Our target was the cell shape-determining protein MreC from Clostridiaceae.

Target sequence: MDFSQLKTALEENAALKQEVSELTETNNRLMSQQFELERLRQLYELDQNYLQYEKVAARVIANDTGDWFQVFRINKGSADGIEVGNNVMAGGGLVGIVTDTGANYATVRSIIDDSSRVSAMAMQSGDTCLVGGDLTLYKEGRLRISNIKKNADVKEGDRIVTSNISSAFLPGILIGYATDITVDSNQLTSSGYLIPVAEFDSLQEVLIITQVKQTGDTTGE

Starting minibinder: SYHLPRSAAIRIMRINIRMFLEKVADAGGTEAAYQKHLPRLEATVRRIFGDDPDNWRLFQRLLREMQ

Backbone model:
């Protein structure tokens, strides 16, 4: 065996081992990127559903409840394609739902009203939760978030959107951002606060989503 | 497009900063309490607003102004 041939073979073996190591690391990185792209694609599909909804712009013409827009009226009604159950937005976030219509007006109940409950989910983890209206908390710029499973991965700053399991709200509408999540005394659930994207002390114009929720039941009867 | 308007970003930042300052005050209002709680506030702001340097500068200015 020629010593020159042995030296060349050893150098090639070392170079090939280095190349295998680099390709293995590259393969592992590409597999990790593929998993992240799939998760981002699922989040993107929820966001795209929001963009596809047909919308009607309306002006607020009366505030039935004083300084904060808990229940208010708009200048569009059934003659404009507005129906009870249509979802309402402003400033890129959920405002509430149409509860009554006339020909040229509609009444909206906002998510800050003490009677309002919104089935929601954390956009990043998919974990479900409940957003509850609370006027006292809204004076501090917050709403209640509850019914988070204790083992859920809801983090402070997570986007909270309407859930696909909601009977009243179309999926993927941004509500706000989670904050201050703690485990409840029952040790089964967590709760905390949500900072809504919409502002309920200065509503002038809203977007009405005229796409209806297709549940197959008679709740709108 | 559903990017946050400037006014909404300021409001959300101010609420987070106020909650942080209340936690620092409850812990005695010391520089040690401030530095203990600051990373959680910073992580929250980065999760909401991402790595945008303009939003980060705005947050830092608001944090100084509210103290």
């Amino acid at each position: 065996m020629d010593f020159s041939q042995l030296k060349t073979a050893l150098e090639e073996n070392a170079a090939l081992k280095q190349e295998v190591s680099e390709l293995t690391e590259t393969n592992n990185r590409l597999m990790s990127q593929q998993f992240e792209l799939e998760r981002l694609r699922q989040l993107y599909e929820l966001d795209q559903n929001y963009l596809q909804y047909e919308k009607v712009a309306a002006r607020v013409i009366a505030n039935d409840t004083g300084d904060w827009f808990q229940v208010f009226r708009i200048n569009k009604g059934s003659a404009d394609g507005i129906e009870v159950g249509n979802n309402v937005m402003a400033g890129g976030g959920l405002v509430g739902i149409v509860t009554d219509t006339g020909a040229n007006y509609a009444t909206v109940r906002s998510i800050i009203d003490d009677s309002s409950r919104v089935s929601a989910m954390a956009m990043q983890s998919g974990d479900t939760c409940l957003v509850g209206g609370d006027l006292t908390l809204y004076k501090e710029g917050r709403l209640r978030i509850s019914n988070i499973k204790k083992n859920a991965d809801v983090k402070e700053g997570d986007r909270i959107v309407t859930s696909n399991i909601s009977s009243a709200f179309l999926p993927g509408i941004l509500i706000g951002y989670a904050t201050d999540i703690t485990v409840d005394s029952n040790q089964l659930t967590s709760s905390g606060y949500l900072i809504p994207v919409a502002e309920f002390d200065s509503l002038q114009e809203v977007l009405i989503i005229t796409q209806v929720k297709q549940t197959g039941d008679t709740t709108g009867e | 497009s559903y990017h946050l308007p400037r006014s909404a970003a300021i409001r959300i930042m101010r609420i987070n900063i106020r909650m942080f300052l209340e936690k620092v005050a409850d812990a005695g209002g010391t520089e040690a309490a401030y530095q203990k709680h600051l990373p959680r506030l910073e992580a929250t702001v980065r999760r909401i607003f991402g790595d945008d340097p303009d939003n980060w500068r705005l947050f830092q200015r608001l944090l100084r102004e509210m103290q």

Computation, not measurement, supplied every structure and every verdict on whether binding rose, fell or held.

## Mutant 1

We begin with p.Ser1Gln, p.Arg11Val and p.Lys23Met, made on the starting binder, our first template. Ser1 had no steady contact, and Lys23 grazed the target's Asp180. Arg11, in helix 1, hydrogen-bonded to the target backbone at Pro196 and Val197 and formed a salt bridge with Glu199.

The trio appeared highly detrimental to predicted binding, and no reliable pose emerged. Valine cannot make arginine's polar contacts, though any of the three mutations could have contributed.

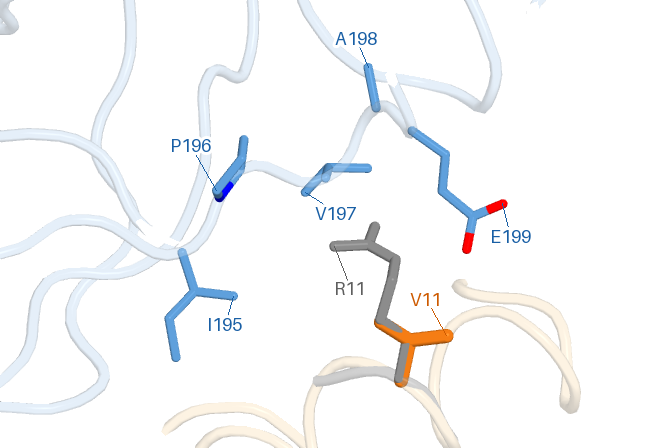
Here is p.Arg11Val overlaid on the template's pose near target Pro196, Val197 and Glu199, with the old side chain gray, the new orange and the target's residues blue. Each close-up shows one of several predicted models, with close polar atoms joined by dashes; the description keeps to bonds found in a majority of the models.

## Mutant 2

Next, p.Arg11Val came with p.Tyr2Phe and p.Arg47Asn. Tyr2 brushed the target's Asp47, Tyr50 and Leu51. Arg47, in helix 2, lay against target Lys155, Gly157 and Asp158, bonding to the Glu156 backbone and pairing with Asp158's charge.

Modeling suggested that the binder lost much of its affinity, and its placement became uncertain. Removing both arginines plausibly cost polar anchors on both helices.

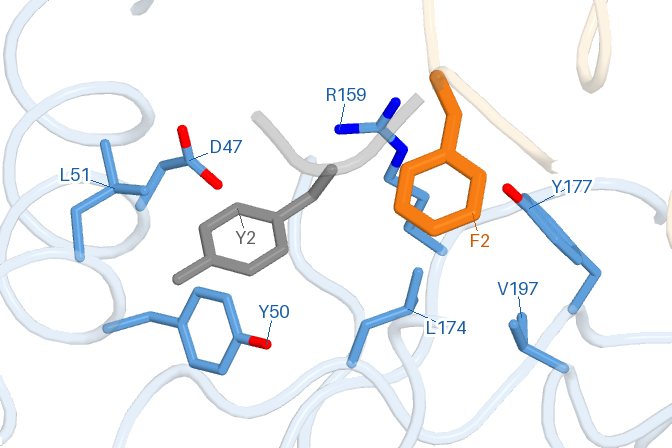
This overlay shows p.Tyr2Phe near target Asp47, Tyr50 and Leu51.

## Mutant 3

This mutant combined p.Ile12Val, p.Ile15Leu and p.Ile48Asp. On the target, Ile12 had touched Tyr177 and Ile195, Ile15 had touched Gly141 and Ile195, and Ile48 had touched Gly157 and Tyr177.

As a result, predicted affinity fell steeply, with no trustworthy complex. Burying aspartate's charge on a nonpolar patch is a likely cause, but it was not tested alone.

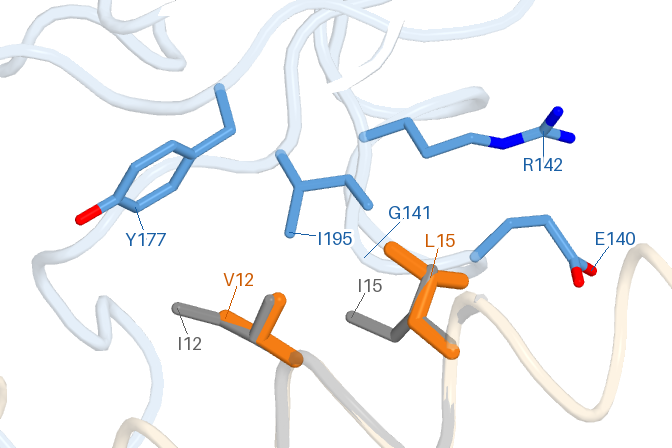
We see p.Ile15Leu and p.Ile12Val overlaid near target Gly141, Tyr177 and Ile195.

## Mutant 4

Then came p.Ile15His alone, at the helix 1 contact with target Gly141 and Ile195.

With it in place, modeled binding was weaker than for the template. His15 kept Ile195 but traded Gly141 for Arg142. The binder's Ile12 and Met19 lost packing, despite new contacts from its Tyr2 and His3. A polar ring probably fitted this spot less well than a compact aliphatic group.

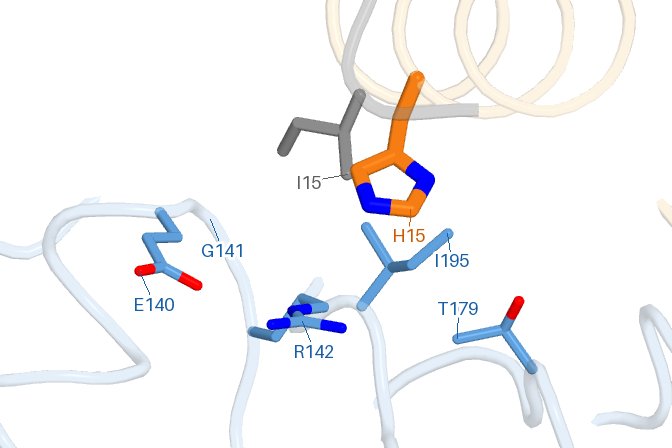
Shown is p.Ile15His with target Gly141, Arg142 and Ile195.

## Mutant 5

In the binder's N-terminal loop, p.Leu4Asn replaced a leucine resting on target Tyr177 and Val197.

Carrying it, the binder was predicted to bind like the template, which we kept. Asn4 found no lasting partner and the pose shifted, so the leucine's packing seemed dispensable.

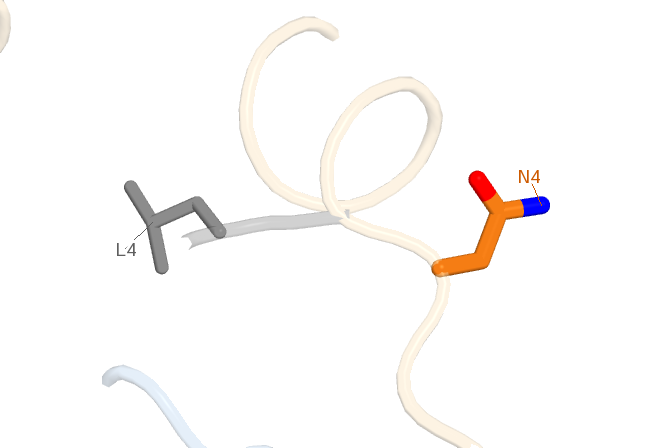
This is p.Leu4Asn, with the old binder laid onto the new pose.

## Mutant 6

With p.Arg47Tyr, we return to the arginine that lay along target residues Lys155 to Asp158.

Relative to the template, this made the predicted interaction stronger, and the mutant became the new template. Tyr47 packed against Gly157 and Asp158 and hydrogen-bonded to the latter. Elsewhere, the binder's Tyr2 engaged target Met123 and Gly172, while its Arg11 lost the Glu199 salt bridge. A flat ring may suit the surface that glycine leaves open, with the hydroxyl preserving a polar link.

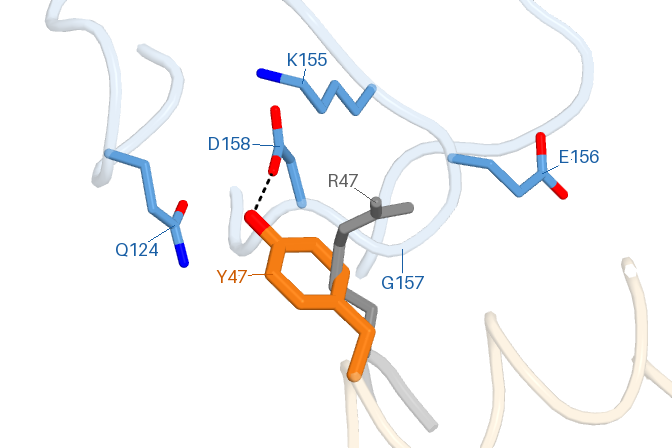
Here p.Arg47Tyr is drawn with target Glu156, Gly157 and Asp158.

## Mutant 7

The mutation p.Arg11Asn replaced a side chain that now bonded to the target backbone at Pro196, Val197 and Ala198 and leaned on Glu199.

It appeared severely detrimental to computed binding, leaving no dependable pose. Asparagine is polar but short. Together with the valine mutants, this suggested that the site needed arginine's reach and hydrogen-bond donors.

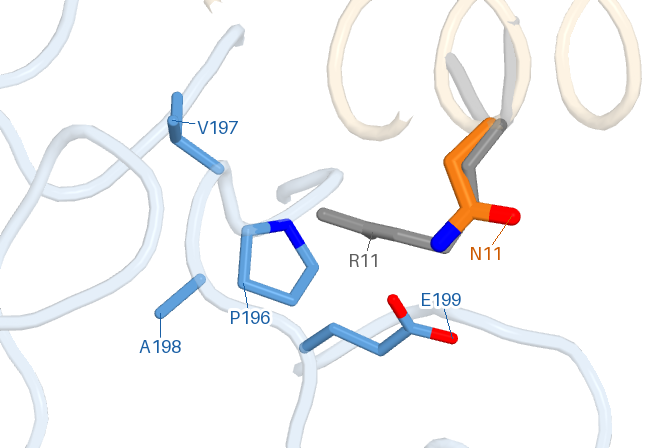
This overlay places p.Arg11Asn beside target Pro196 to Glu199.

## Mutant 8

Next, p.Ile15Val shortened the isoleucine touching target Gly141 and Ile195.

Modeling suggested that the binder retained its affinity, and the template stayed. Val15 kept both partners and added Arg142, while the binder's Arg11 regained its salt bridge. A smaller branched, nonpolar residue apparently sufficed.

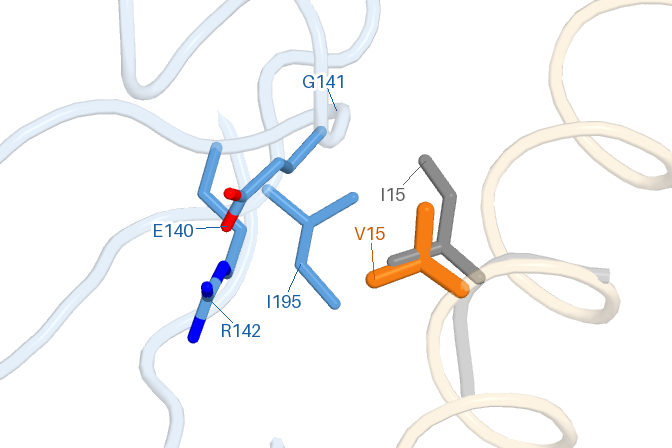
We see p.Ile15Val with target Gly141, Arg142 and Ile195.

## Mutant 9

Here p.Tyr2Phe, p.Leu4Trp and p.Tyr47Phe came together. Tyr2 had nestled among target residues including Tyr50, Met123 and Leu174, bonding to the Gly172 backbone. Leu4 had touched target Tyr177 and Val197, and Tyr47 had bonded to target Asp158.

As a result, much predicted affinity was lost, and the binder could not be placed reliably. The missing hydroxyls, tryptophan's bulk, or both could have been responsible.

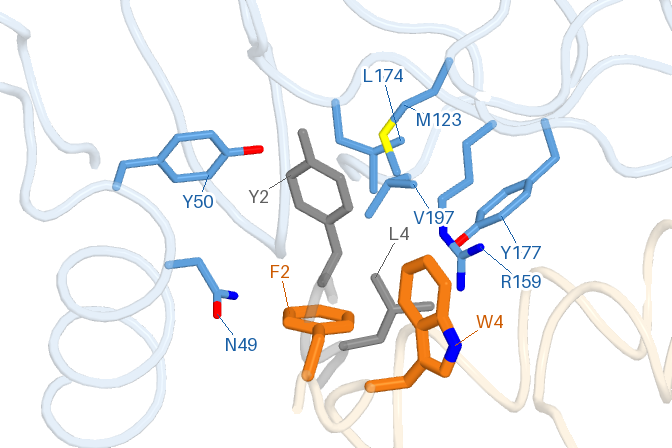
Overlaid here are p.Tyr2Phe and p.Leu4Trp near target Tyr50, Met123, Tyr177 and Val197.

## Mutant 10

In helix 1, p.Ala8Trp replaced an alanine that just reached target Gly91 and Val197.

With it in place, modeled binding was far weaker than for the template, with no convincing pose. The alanine probably occupied a gap too tight for an indole ring.

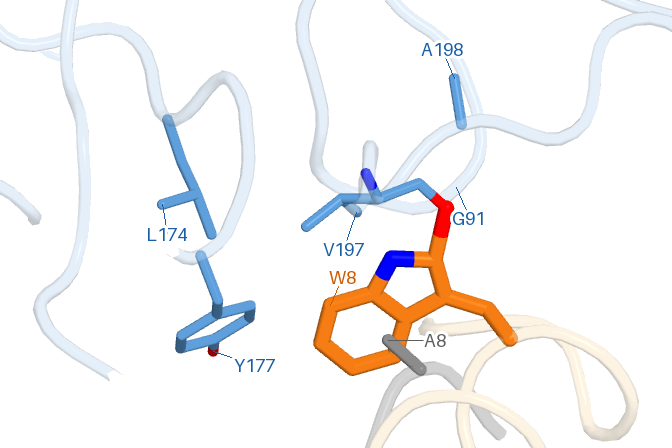
Shown is p.Ala8Trp with target Gly91, Tyr177 and Val197.

## Mutant 11

Next door, p.Ser7Arg replaced a serine in glancing contact with target Gln42.

Carrying it, the binder was expected to bind much like the template, so it was not adopted. Arg7 formed a salt bridge with target Glu199, but the binder's Ile12 lost contact with target Ile195. These effects may have canceled.

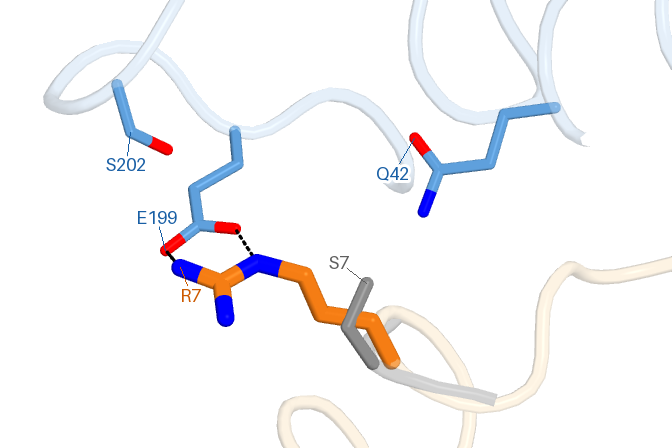
Here is p.Ser7Arg with target Gln42 and Glu199.

## Mutant 12

The mutation p.Ile12Thr altered a helix 1 residue packed against target Tyr177, Ile195 and Val197.

Relative to the template, it made the predicted interaction much weaker, and no credible arrangement emerged. Threonine is smaller and brings a hydroxyl, so it likely left this hydrophobic patch poorly filled.

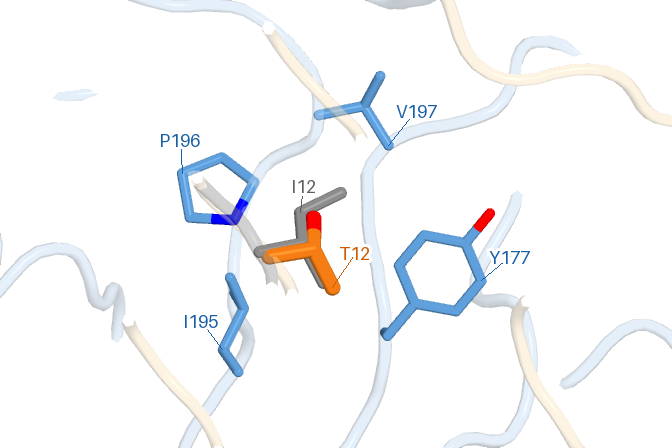
This overlay shows p.Ile12Thr near target Tyr177, Ile195 and Val197.

## Mutant 13

Then came p.Arg18Tyr, p.Met19Phe and p.Thr44Asn. Arg18 had bonded to the target's Glu140 backbone, Met19 had touched its Thr179, and Thr44 its Glu156.

The set appeared strongly detrimental to predicted binding, and the pose was unresolved. Rigid rings may have fitted badly where flexible side chains had been, but no single mutation could be blamed.

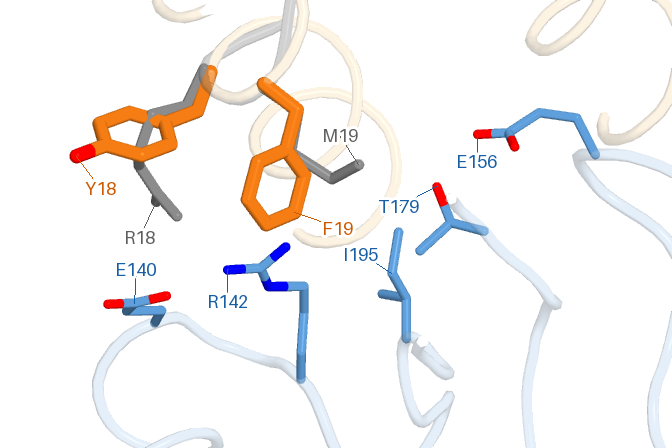
We see p.Met19Phe and p.Arg18Tyr overlaid near target Glu140, Arg142 and Thr179.

## Mutant 14

Here p.Ile15Val joined p.Asn16Leu and p.Leu38Ile. Ile15 had rested on target Gly141 and Ile195, Asn16 had skimmed target Glu156 and Ile195, and Leu38, in helix 2, had no stable target contact.

Modeling suggested that the binder gained affinity, and all three mutations entered the template. Val15 kept its partners, Leu16 packed against Ile195, and Ile38 still made no steady contact. The pose shifted: the binder's Lys23 paired with target Asp180, its Glu22 approached the like-charged target Glu140, and its Tyr2 lost earlier contacts. Since p.Ile15Val alone had been neutral, added hydrophobic packing by Leu16 is a plausible, though untested, explanation.

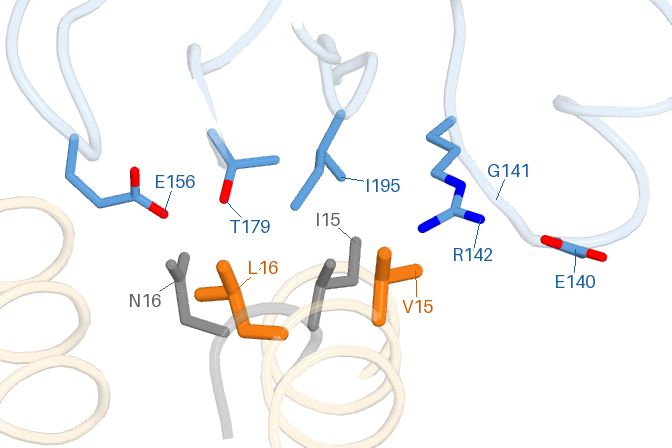
Shown are p.Ile15Val and p.Asn16Leu with target Gly141, Glu156 and Ile195.

## Mutant 15

In helix 2, p.Pro39Gly replaced a proline with no persistent target contact.

As a result, predicted affinity was neither gained nor lost, and the template stood. Gly39 likewise stayed clear of the target, which probably explains the indifference.

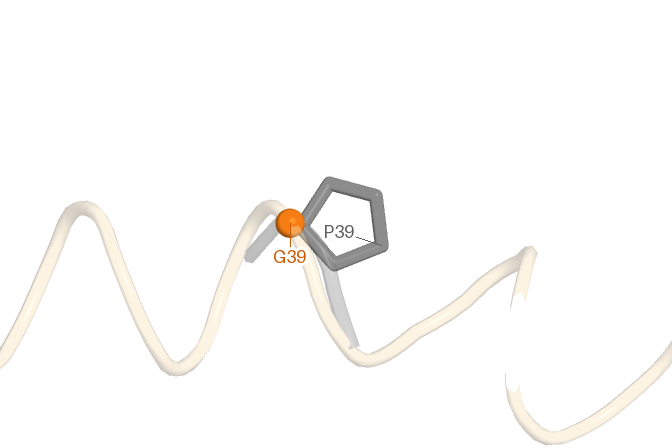
This close-up shows p.Pro39Gly, with no target residue near enough to draw.

## The design and its target

The best design was mutant 14, carrying p.Ile15Val, p.Asn16Leu, p.Leu38Ile and p.Arg47Tyr. It was predicted to bind far better than the starting binder, with a confidently modeled interface.

Final sequence: SYHLPRSAAIRIMRVLIRMFLEKVADAGGTEAAYQKHIPRLEATVRYIFGDDPDNWRLFQRLLREMQ

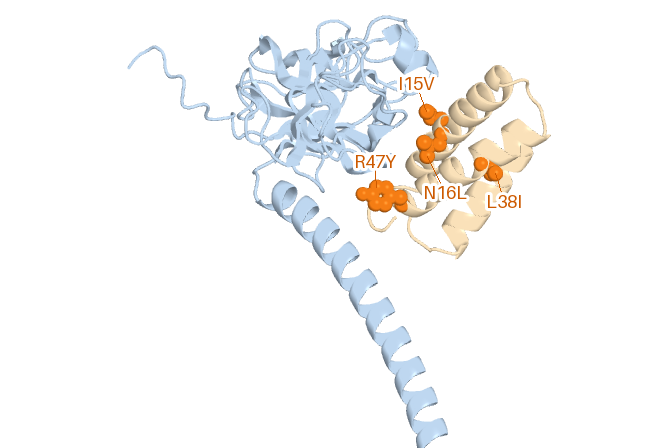
The whole final complex shows the target in pale blue, the binder in pale orange and the changed side chains as orange spheres.

So what did this target want? The predictions favored a hydrophobic center over its Tyr177 and Ile195, supplied by the binder's Ile12, a compact aliphatic residue at 15, Leu16 and Ile48. They favored a long arginine at binder position 11 to reach the target backbone at Pro196 and Val197, and tyrosine at 47 to cover target Gly157 and bond to Asp158. Around these, the binder's Arg18, Lys23 and Arg40 met target Glu140, Asp180 and Glu156, respectively, although their individual worth was never isolated.

Binder positions 4, 7 and 39 tolerated the single substitutions tried. The predictions argued against shortening Arg11, putting bulk at position 8, or introducing polar side chains at 12 and 15.